# A two-helix minibinder against a DjlA N-terminal domain

The target was a Pseudomonadota protein containing a co-chaperone DjlA N-terminal domain.

Target sequence: MLNELNNFLSSIIAPAETESRKEHTLQVATAVLLIEVMRSDADEAVQEQAAIMEILKQRFCLTDAEVVQLTERGRRTASAANDFHQFTSLINRELKVSEKVRIIEYMWQVAYADGKISAHENHLMRKIADLLYISHGDYIAAKMRAKPAELK

The starting binder had 69 residues: SDELEELFEQLFSIIRRFLRYLQQLFQLLESGKASKEEIEAVIKSLKELSGHIPKTIGKIIEQIIKEAQ

This is the structural model for those sequences.
């Protein structure tokens, strides 16, 4: 019984293995970019960490265990990386423009989580947006959508 | 639409992972050596993913209605 169920499940799951690997790589790249926004501020506040985990959990429909593992993987990956090109290149290859603009919006949500945006955060956001080929109009629009209602 | 494609991709991802956790549960039960904690962790993951399924289907239906207008 269980062995027959395992064989049946494998027949359904196996065709999706390439999609699963692409999805995981995209999750890590997205997590790295969000973590870099948090690390660009001298105060890595609990609010920014909570925002990152909630964004990732909702964007990728993750379990609590999955988002913890992804965030830890993202931190290790960000610490090991020399620059952002490997992550932005992956995102450019795998995502449509609307999805890339959504990532910029998420990065702004993290930046806003603990207050006003620093000059360093603004420079980071522009650098990443340039690497993702985000138009100035889309960049400003994503920033405005992410801005908390009380700051508008 | 890009929005519907993204939502369907999310739904397929949830279902794929649900089936993978279900397969993991069957493997743990078949082994006879899995701890109670291991089994409970997999069951917890299954329950969390099952909660995403109706939410994502709801979003798909809402998006279809929006695009039909």
């Amino acid at each position: 019984m269980l062995n027959e169920l395992n064989n049946f499940l494998s027949s359904i799951i196996a065709p999706a293995e390439t999609e699963s690997r692409k999805e995981h790589t995209l999750q890590v790249a997205t997590a790295v970019l969000l973590i870099e926004v948090m690390r660009s501020d001298a105060d890595e506040a609990v609010q920014e960490q909570a925002a990152i985990m909630e964004i990732l959990k909702q964007r990728f429909c993750l379990t609590d265990a999955e988002v913890v593992q992804l965030t830890e993987r993202g931190r290790r990956t960000a610490s090991a990386a020399n620059d952002f090109h490997q992550f932005t290149s992956l995102i450019n290859r795998e995502l449509k423009v609307s999805e890339k603009v959504r990532i910029i919006e998420y990065m702004w949500q993290v930046a806003y989580a603990d207050g006003k945006i620093s000059a360093h955060e603004n420079h980071l956001m522009r650098k990443i947006a340039d690497l993702l080929y985000i138009s100035h109009g889309d960049y400003i629009a994503a920033k405005m959508r992410a801005k908390p209602a009380e700051l508008k | 639409s890009d929005e519907l494609e993204e939502l369907f991709e999310q739904l397929f991802s949830i279902i794929r992972r649900f089936l993978r956790y279900l397969q993991q549960l069957f493997q743990l039960l078949e082994s006879g050596k899995a701890s109670k904690e291991e089994i409970e962790a997999v069951i917890k993951s299954l329950k969390e993913l099952s909660g995403h399924i109706p939410k994502t289907i709801g979003k798909i239906i809402e998006q279809i209605i929006k695009e039909a207008q």

The site on the target comprised an N-terminal stretch from Leu2 to Glu23, a helix-loop-helix segment from Gln58 to Glu66, and a charged patch from Lys96 to Glu99. All structures and binding outcomes here were computed, and none was measured experimentally. Each variant was compared with the template, the best design up to that point.

## Helix 1 across the site

Predicted affinity after replacing the binder's Glu5 with Ile, Gln23 with Trp and Phe26 with Met turned out lower. Ile5 gave up a salt bridge with target Lys96, and Met26 touched target Leu2 but not Leu5 or Leu9, which the ring had also covered. Trp23 kept much of the glutamine's contact. No single replacement could be blamed, and the starting design remained the template.

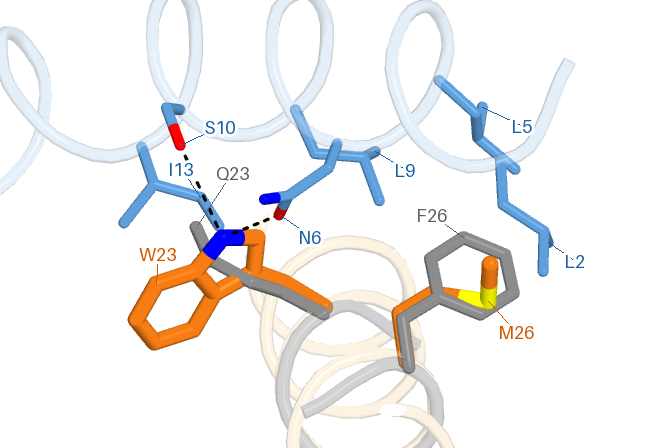
Gln23 to Trp and Phe26 to Met near target Leu2, Leu5, Asn6, Leu9, Ser10 and Ile13, with old side chains gray, new ones orange and target residues blue. Dashes in these pictures mark polar contacts in a single prediction; the text counts only contacts that most of the models share.

With binder Tyr21 changed to Phe, the complex was predicted to be looser. The ring still lay against target Glu66, but the hydrogen bond to it was gone. The hydroxyl therefore seemed useful, and tyrosine stayed.

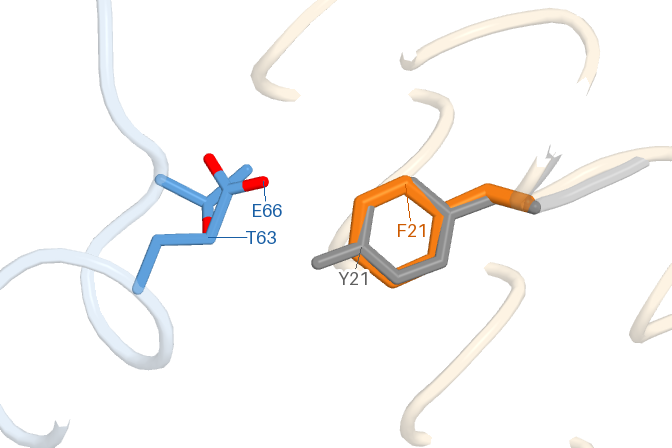
Tyr21 to Phe beside target Thr63 and Glu66.

## Helix 2 at the Cys61 to Asp64 segment

The modelled interaction was essentially unaffected by changing binder Glu48 to Gln. The amide kept the packing on target Thr63 and Asp64 and the bond to the Asp64 backbone, and it exchanged a like-charge approach to Asp64 for a hydrogen bond. This apparent improvement in chemistry was insufficient alone, and the template was unchanged.

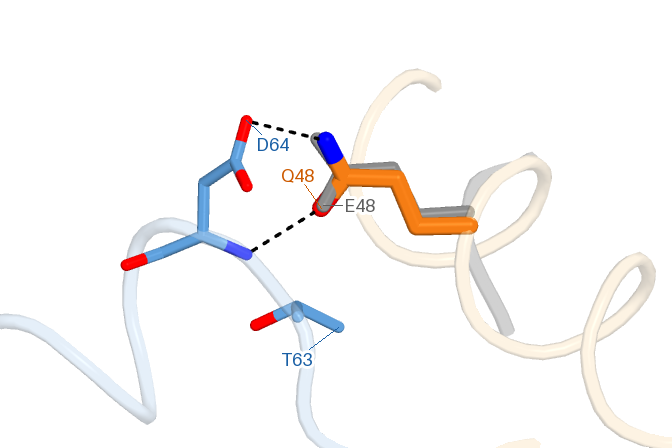
Glu48 to Gln beside target Thr63 and Asp64.

The variant combining Ser45 to Asn, Glu48 to Gln and His52 to Asn was predicted to bind far better. Where the binder's serine had only grazed target Thr63, Asn45 packed against it and formed a hydrogen bond. Gln48 again bonded to target Asp64, while Asn52 largely withdrew from the histidine's contacts with target Cys61 and Leu62. Binder Lys44 lost its salt bridge with Asp64. Since Gln48 alone had been neutral, the gain presumably required one or both asparagines, perhaps together with it. This variant became the template.

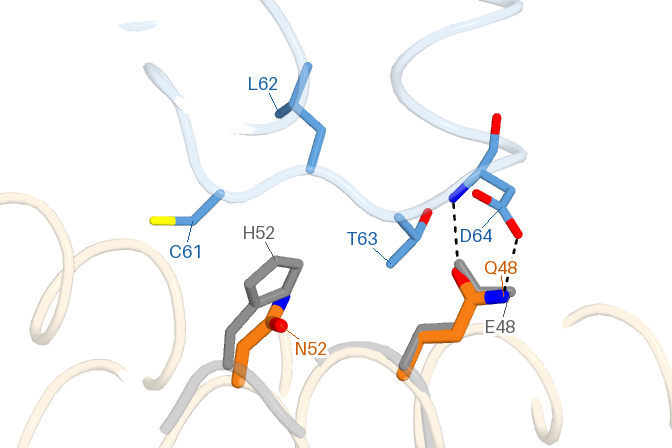
Glu48 to Gln and His52 to Asn along target Cys61, Leu62, Thr63 and Asp64.

## The polar and greasy contacts of helix 1

Changing binder Glu6 to Phe, Ser13 to Pro and Arg17 to Glu was likely very detrimental to binding. No reliable bound arrangement emerged, and the variant was dropped. In the template, these residues had engaged target Arg59, Glu23 and Glu66, respectively, with Arg17 also bonding to the backbone of target Phe60 and Cys61. A helix-breaking proline and a charge reversal beside Glu66 were both plausible causes.

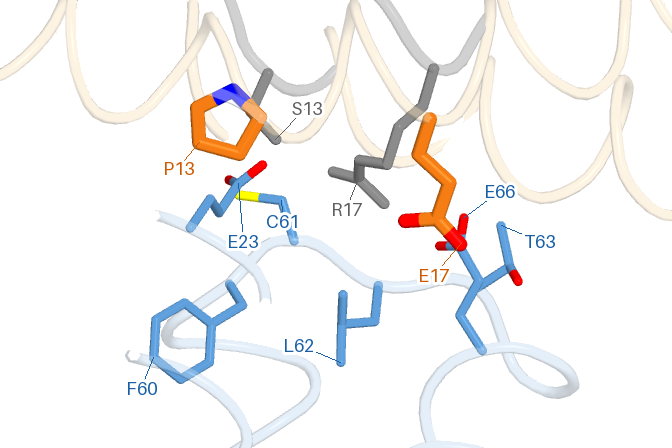
Arg17 to Glu and Ser13 to Pro, with the variant laid onto the template's pose, near target Glu23, Phe60 to Thr63 and Glu66.

Computed affinity after changing binder Leu22 to Trp turned out much lower. Leucine had packed against target Leu9, whereas tryptophan hardly reached it. The binder shifted, losing contacts as distant as the bond from its Asp2 to target Ser98. The indole was probably too bulky, and leucine was retained.

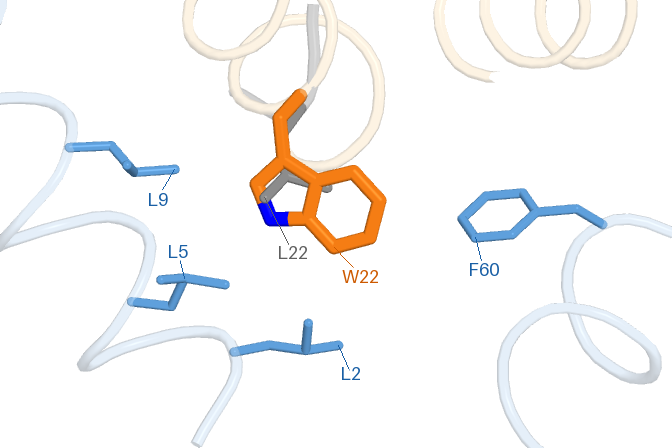
Leu22 to Trp, with the old binder laid onto the new pose, near target Leu2, Leu5, Leu9 and Phe60.

The complex with binder Arg16 changed to Gln was likely looser than the template's. Glutamine still rested on target Ala16 but lost the hydrogen bond to target Ser20 and the salt bridge with target Glu23. Arginine's reach and charge apparently mattered, so it stayed.

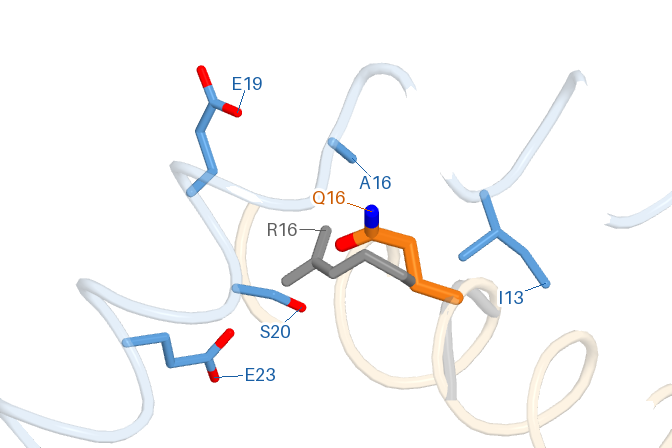
Arg16 to Gln among target Ile13, Ala16, Glu19, Ser20 and Glu23.

Changing binder Gln23 to Lys left the predicted interaction about the same. Lysine lost the hydrogen bonding to target Asn6, yet still packed along target Asn6, Leu9 and Ile13 and bonded to Ser10. A long side chain with a polar tip may have sufficed. The template kept glutamine.

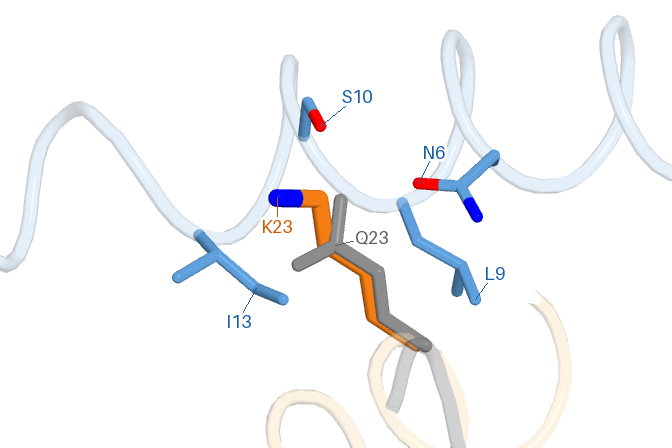
Gln23 to Lys against target Asn6, Leu9, Ser10 and Ile13.

## Packing against target Leu9, Arg59 and Thr63

The variant carrying Gln10 to Pro, Leu22 to Tyr and Leu49 to Tyr was expected to bind far worse. It could not be placed confidently on the target and was discarded. Binder Gln10 had bonded to the backbone of target Arg59, while the leucines had packed on target Leu9 and Thr63. Proline could have disrupted helix 1, and either ring could have crowded its site.

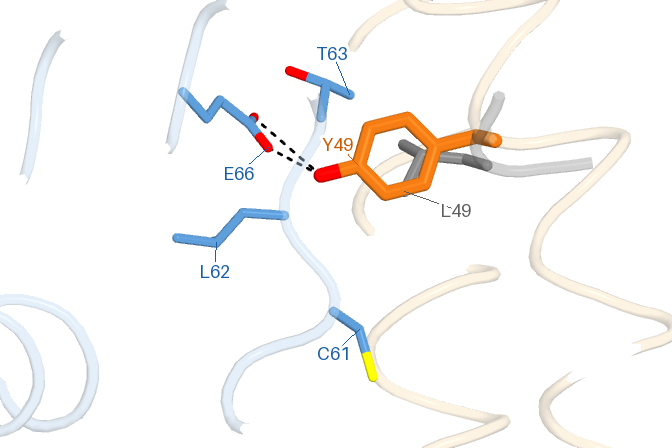
Leu49 to Tyr near target Cys61, Leu62, Thr63 and Glu66.

Changing binder Phe26 to Met on its own was likely neutral for binding. Methionine retained target Leu2 and Leu5 and touched Asn6 in place of Leu9, so a flexible hydrophobic chain seemed an adequate substitute. This hinted that the first variant had suffered from its other replacements, although the template had since changed. Phenylalanine stayed.

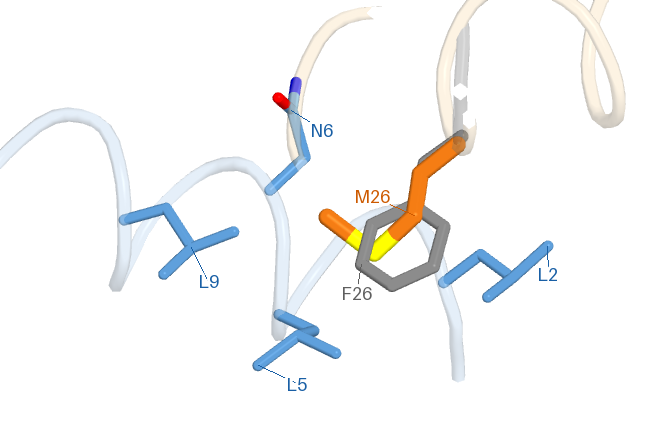
Phe26 to Met near target Leu2, Leu5, Asn6 and Leu9.

Modelled affinity after changing binder Glu6 to Tyr, Arg20 to Asp and Gln23 to Ser turned out far lower. Tyr6 lost the salt bridge with target Arg59 and only brushed it. Asp20 still packed on target Ile13, but short Ser23 kept just a bond to target Asn6, abandoning Leu9, Ser10 and Ile13. Lost packing may have contributed, though the effects could not be separated. None was carried forward.

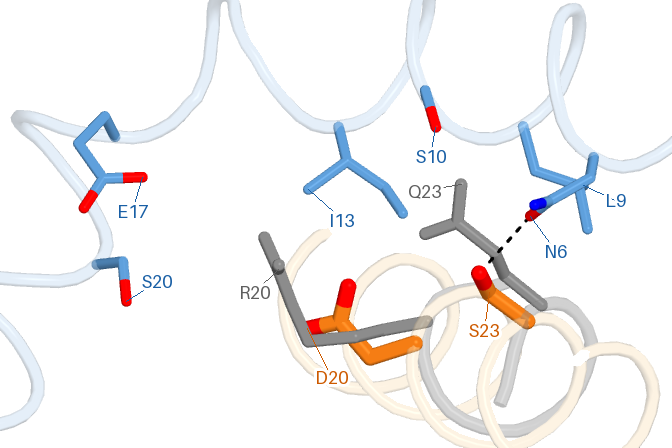
Gln23 to Ser and Arg20 to Asp near target Asn6, Leu9, Ser10, Ile13, Glu17 and Ser20.

With binder Glu6 changed to Leu, the complex was predicted to be tighter. Leucine kept the packing against target Arg59, giving up the salt bridge but also removing a negative charge near target Glu99. Relief of repulsion, with packing preserved, plausibly outweighed the lost ion pair. Phe and Tyr had removed that charge too, but only alongside other replacements. This variant became the template.

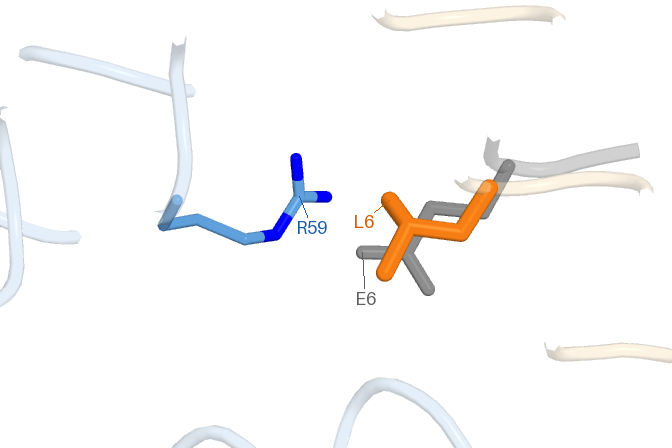
Glu6 to Leu beside target Arg59.

## Helix 2 and positions outside the interface

The predicted interaction suffered greatly when binder Leu49 was changed to Lys. Leucine had packed against target Thr63, and with lysine no dependable complex was obtained. A charge in this probably sheltered spot may have disturbed the interface or the binder's own helix packing. Leucine was kept.

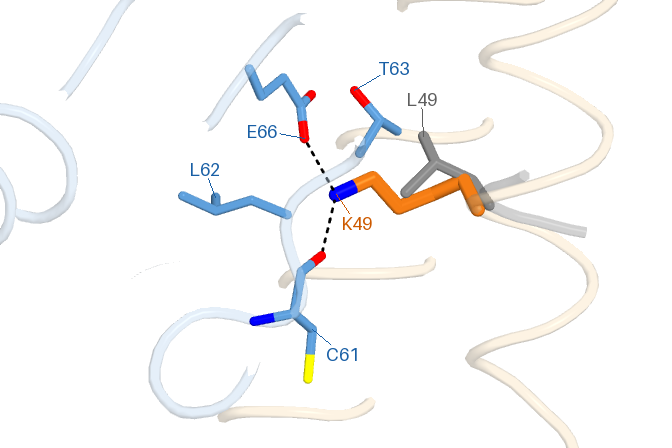
Leu49 to Lys near target Cys61, Leu62, Thr63 and Glu66.

The variant with Phe12 to Ala, Pro54 to Val and Glu62 to Lys was computed to bind far worse. Its placement was uncertain, and it was set aside. None of these binder positions had touched the target consistently, so contacts did not explain the result. An effect on the binder's fold was possible.

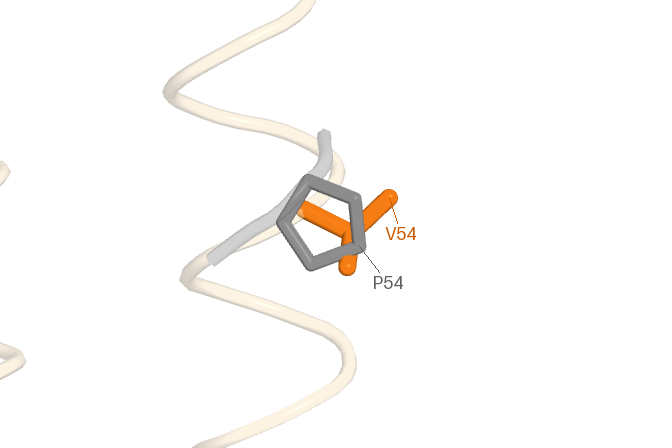
Pro54 to Val, with the variant laid onto the template's pose and no target residue close enough to draw.

## The middle of helix 1

Changing binder Gln10 to Lys was likely detrimental to binding. Lysine preserved the bond to the backbone of target Arg59 and the packing on target Cys61, and added packing on Arg59. The contacts offered no clear explanation, although a positive charge beside arginine may have been costly. Glutamine stayed.

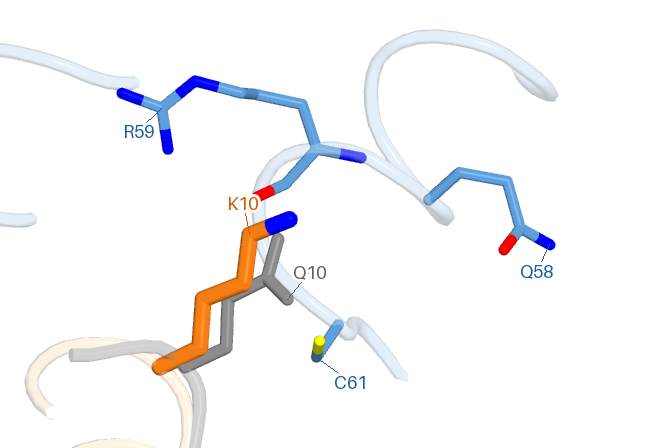
Gln10 to Lys near target Gln58, Arg59 and Cys61.

Predicted affinity after changing binder Leu19 to His turned out lower. Histidine kept leucine's contact with target Ile13, reached target Leu9 and Ser10, and hydrogen bonded to Ser10. However, binder Leu22 lost its packing on Leu9, and binder Gln23 lost both Leu9 and Ile13. The polar ring seemingly gained contacts at its neighbors' expense, and was not adopted.

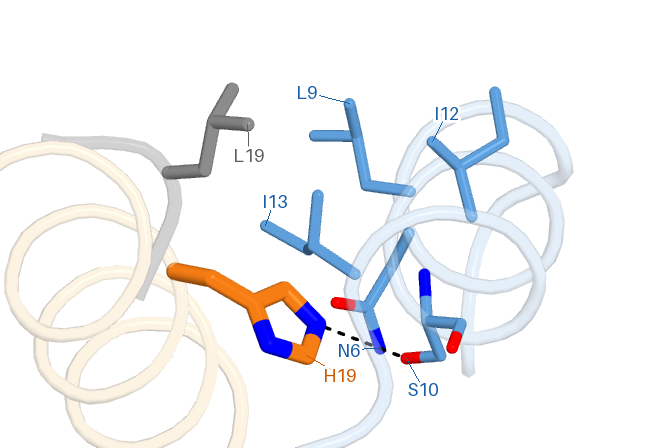
Leu19 to His among target Asn6, Leu9, Ser10, Ile12 and Ile13.

## What this target wants from a binder

The best design carried Glu6 to Leu, Ser45 to Asn, Glu48 to Gln and His52 to Asn. It was predicted to bind far better than the starting design, with a confidently modelled interface.

Final sequence: SDELELLFEQLFSIIRRFLRYLQQLFQLLESGKASKEEIEAVIKNLKQLSGNIPKTIGKIIEQIIKEAQ

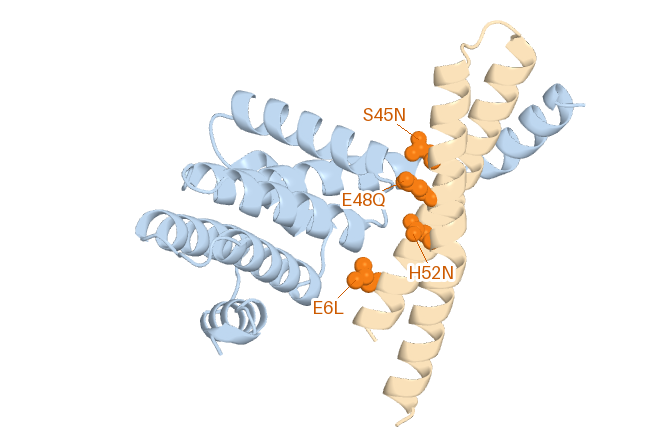
The whole final complex, with the target pale blue, the binder pale orange and side chains that differ from the start as orange spheres.

Along the target's N-terminal helix, the predictions favored leucines at binder positions 19 and 22, a long polar-tipped Gln or Lys at 23, and a hydrophobic Phe or Met at 26. Target Glu23 and Glu66 were well served by binder Arg16, Arg17 and the hydroxyl of Tyr21. Near target Arg59, uncharged Leu6 and Gln10 were preferred. Around the target's Cys61 to Asp64 segment, the models favored Leu49 with the amides Asn45, Gln48 and Asn52 taken as a group.

The predictions argued against a bulky ring at binder position 22, histidine at 19, lysine at 10 or 49, and removing the charge at 16 or the hydroxyl at 21. Prolines within helix 1 and replacements away from the interface also warranted caution, although both had been tried only in combinations.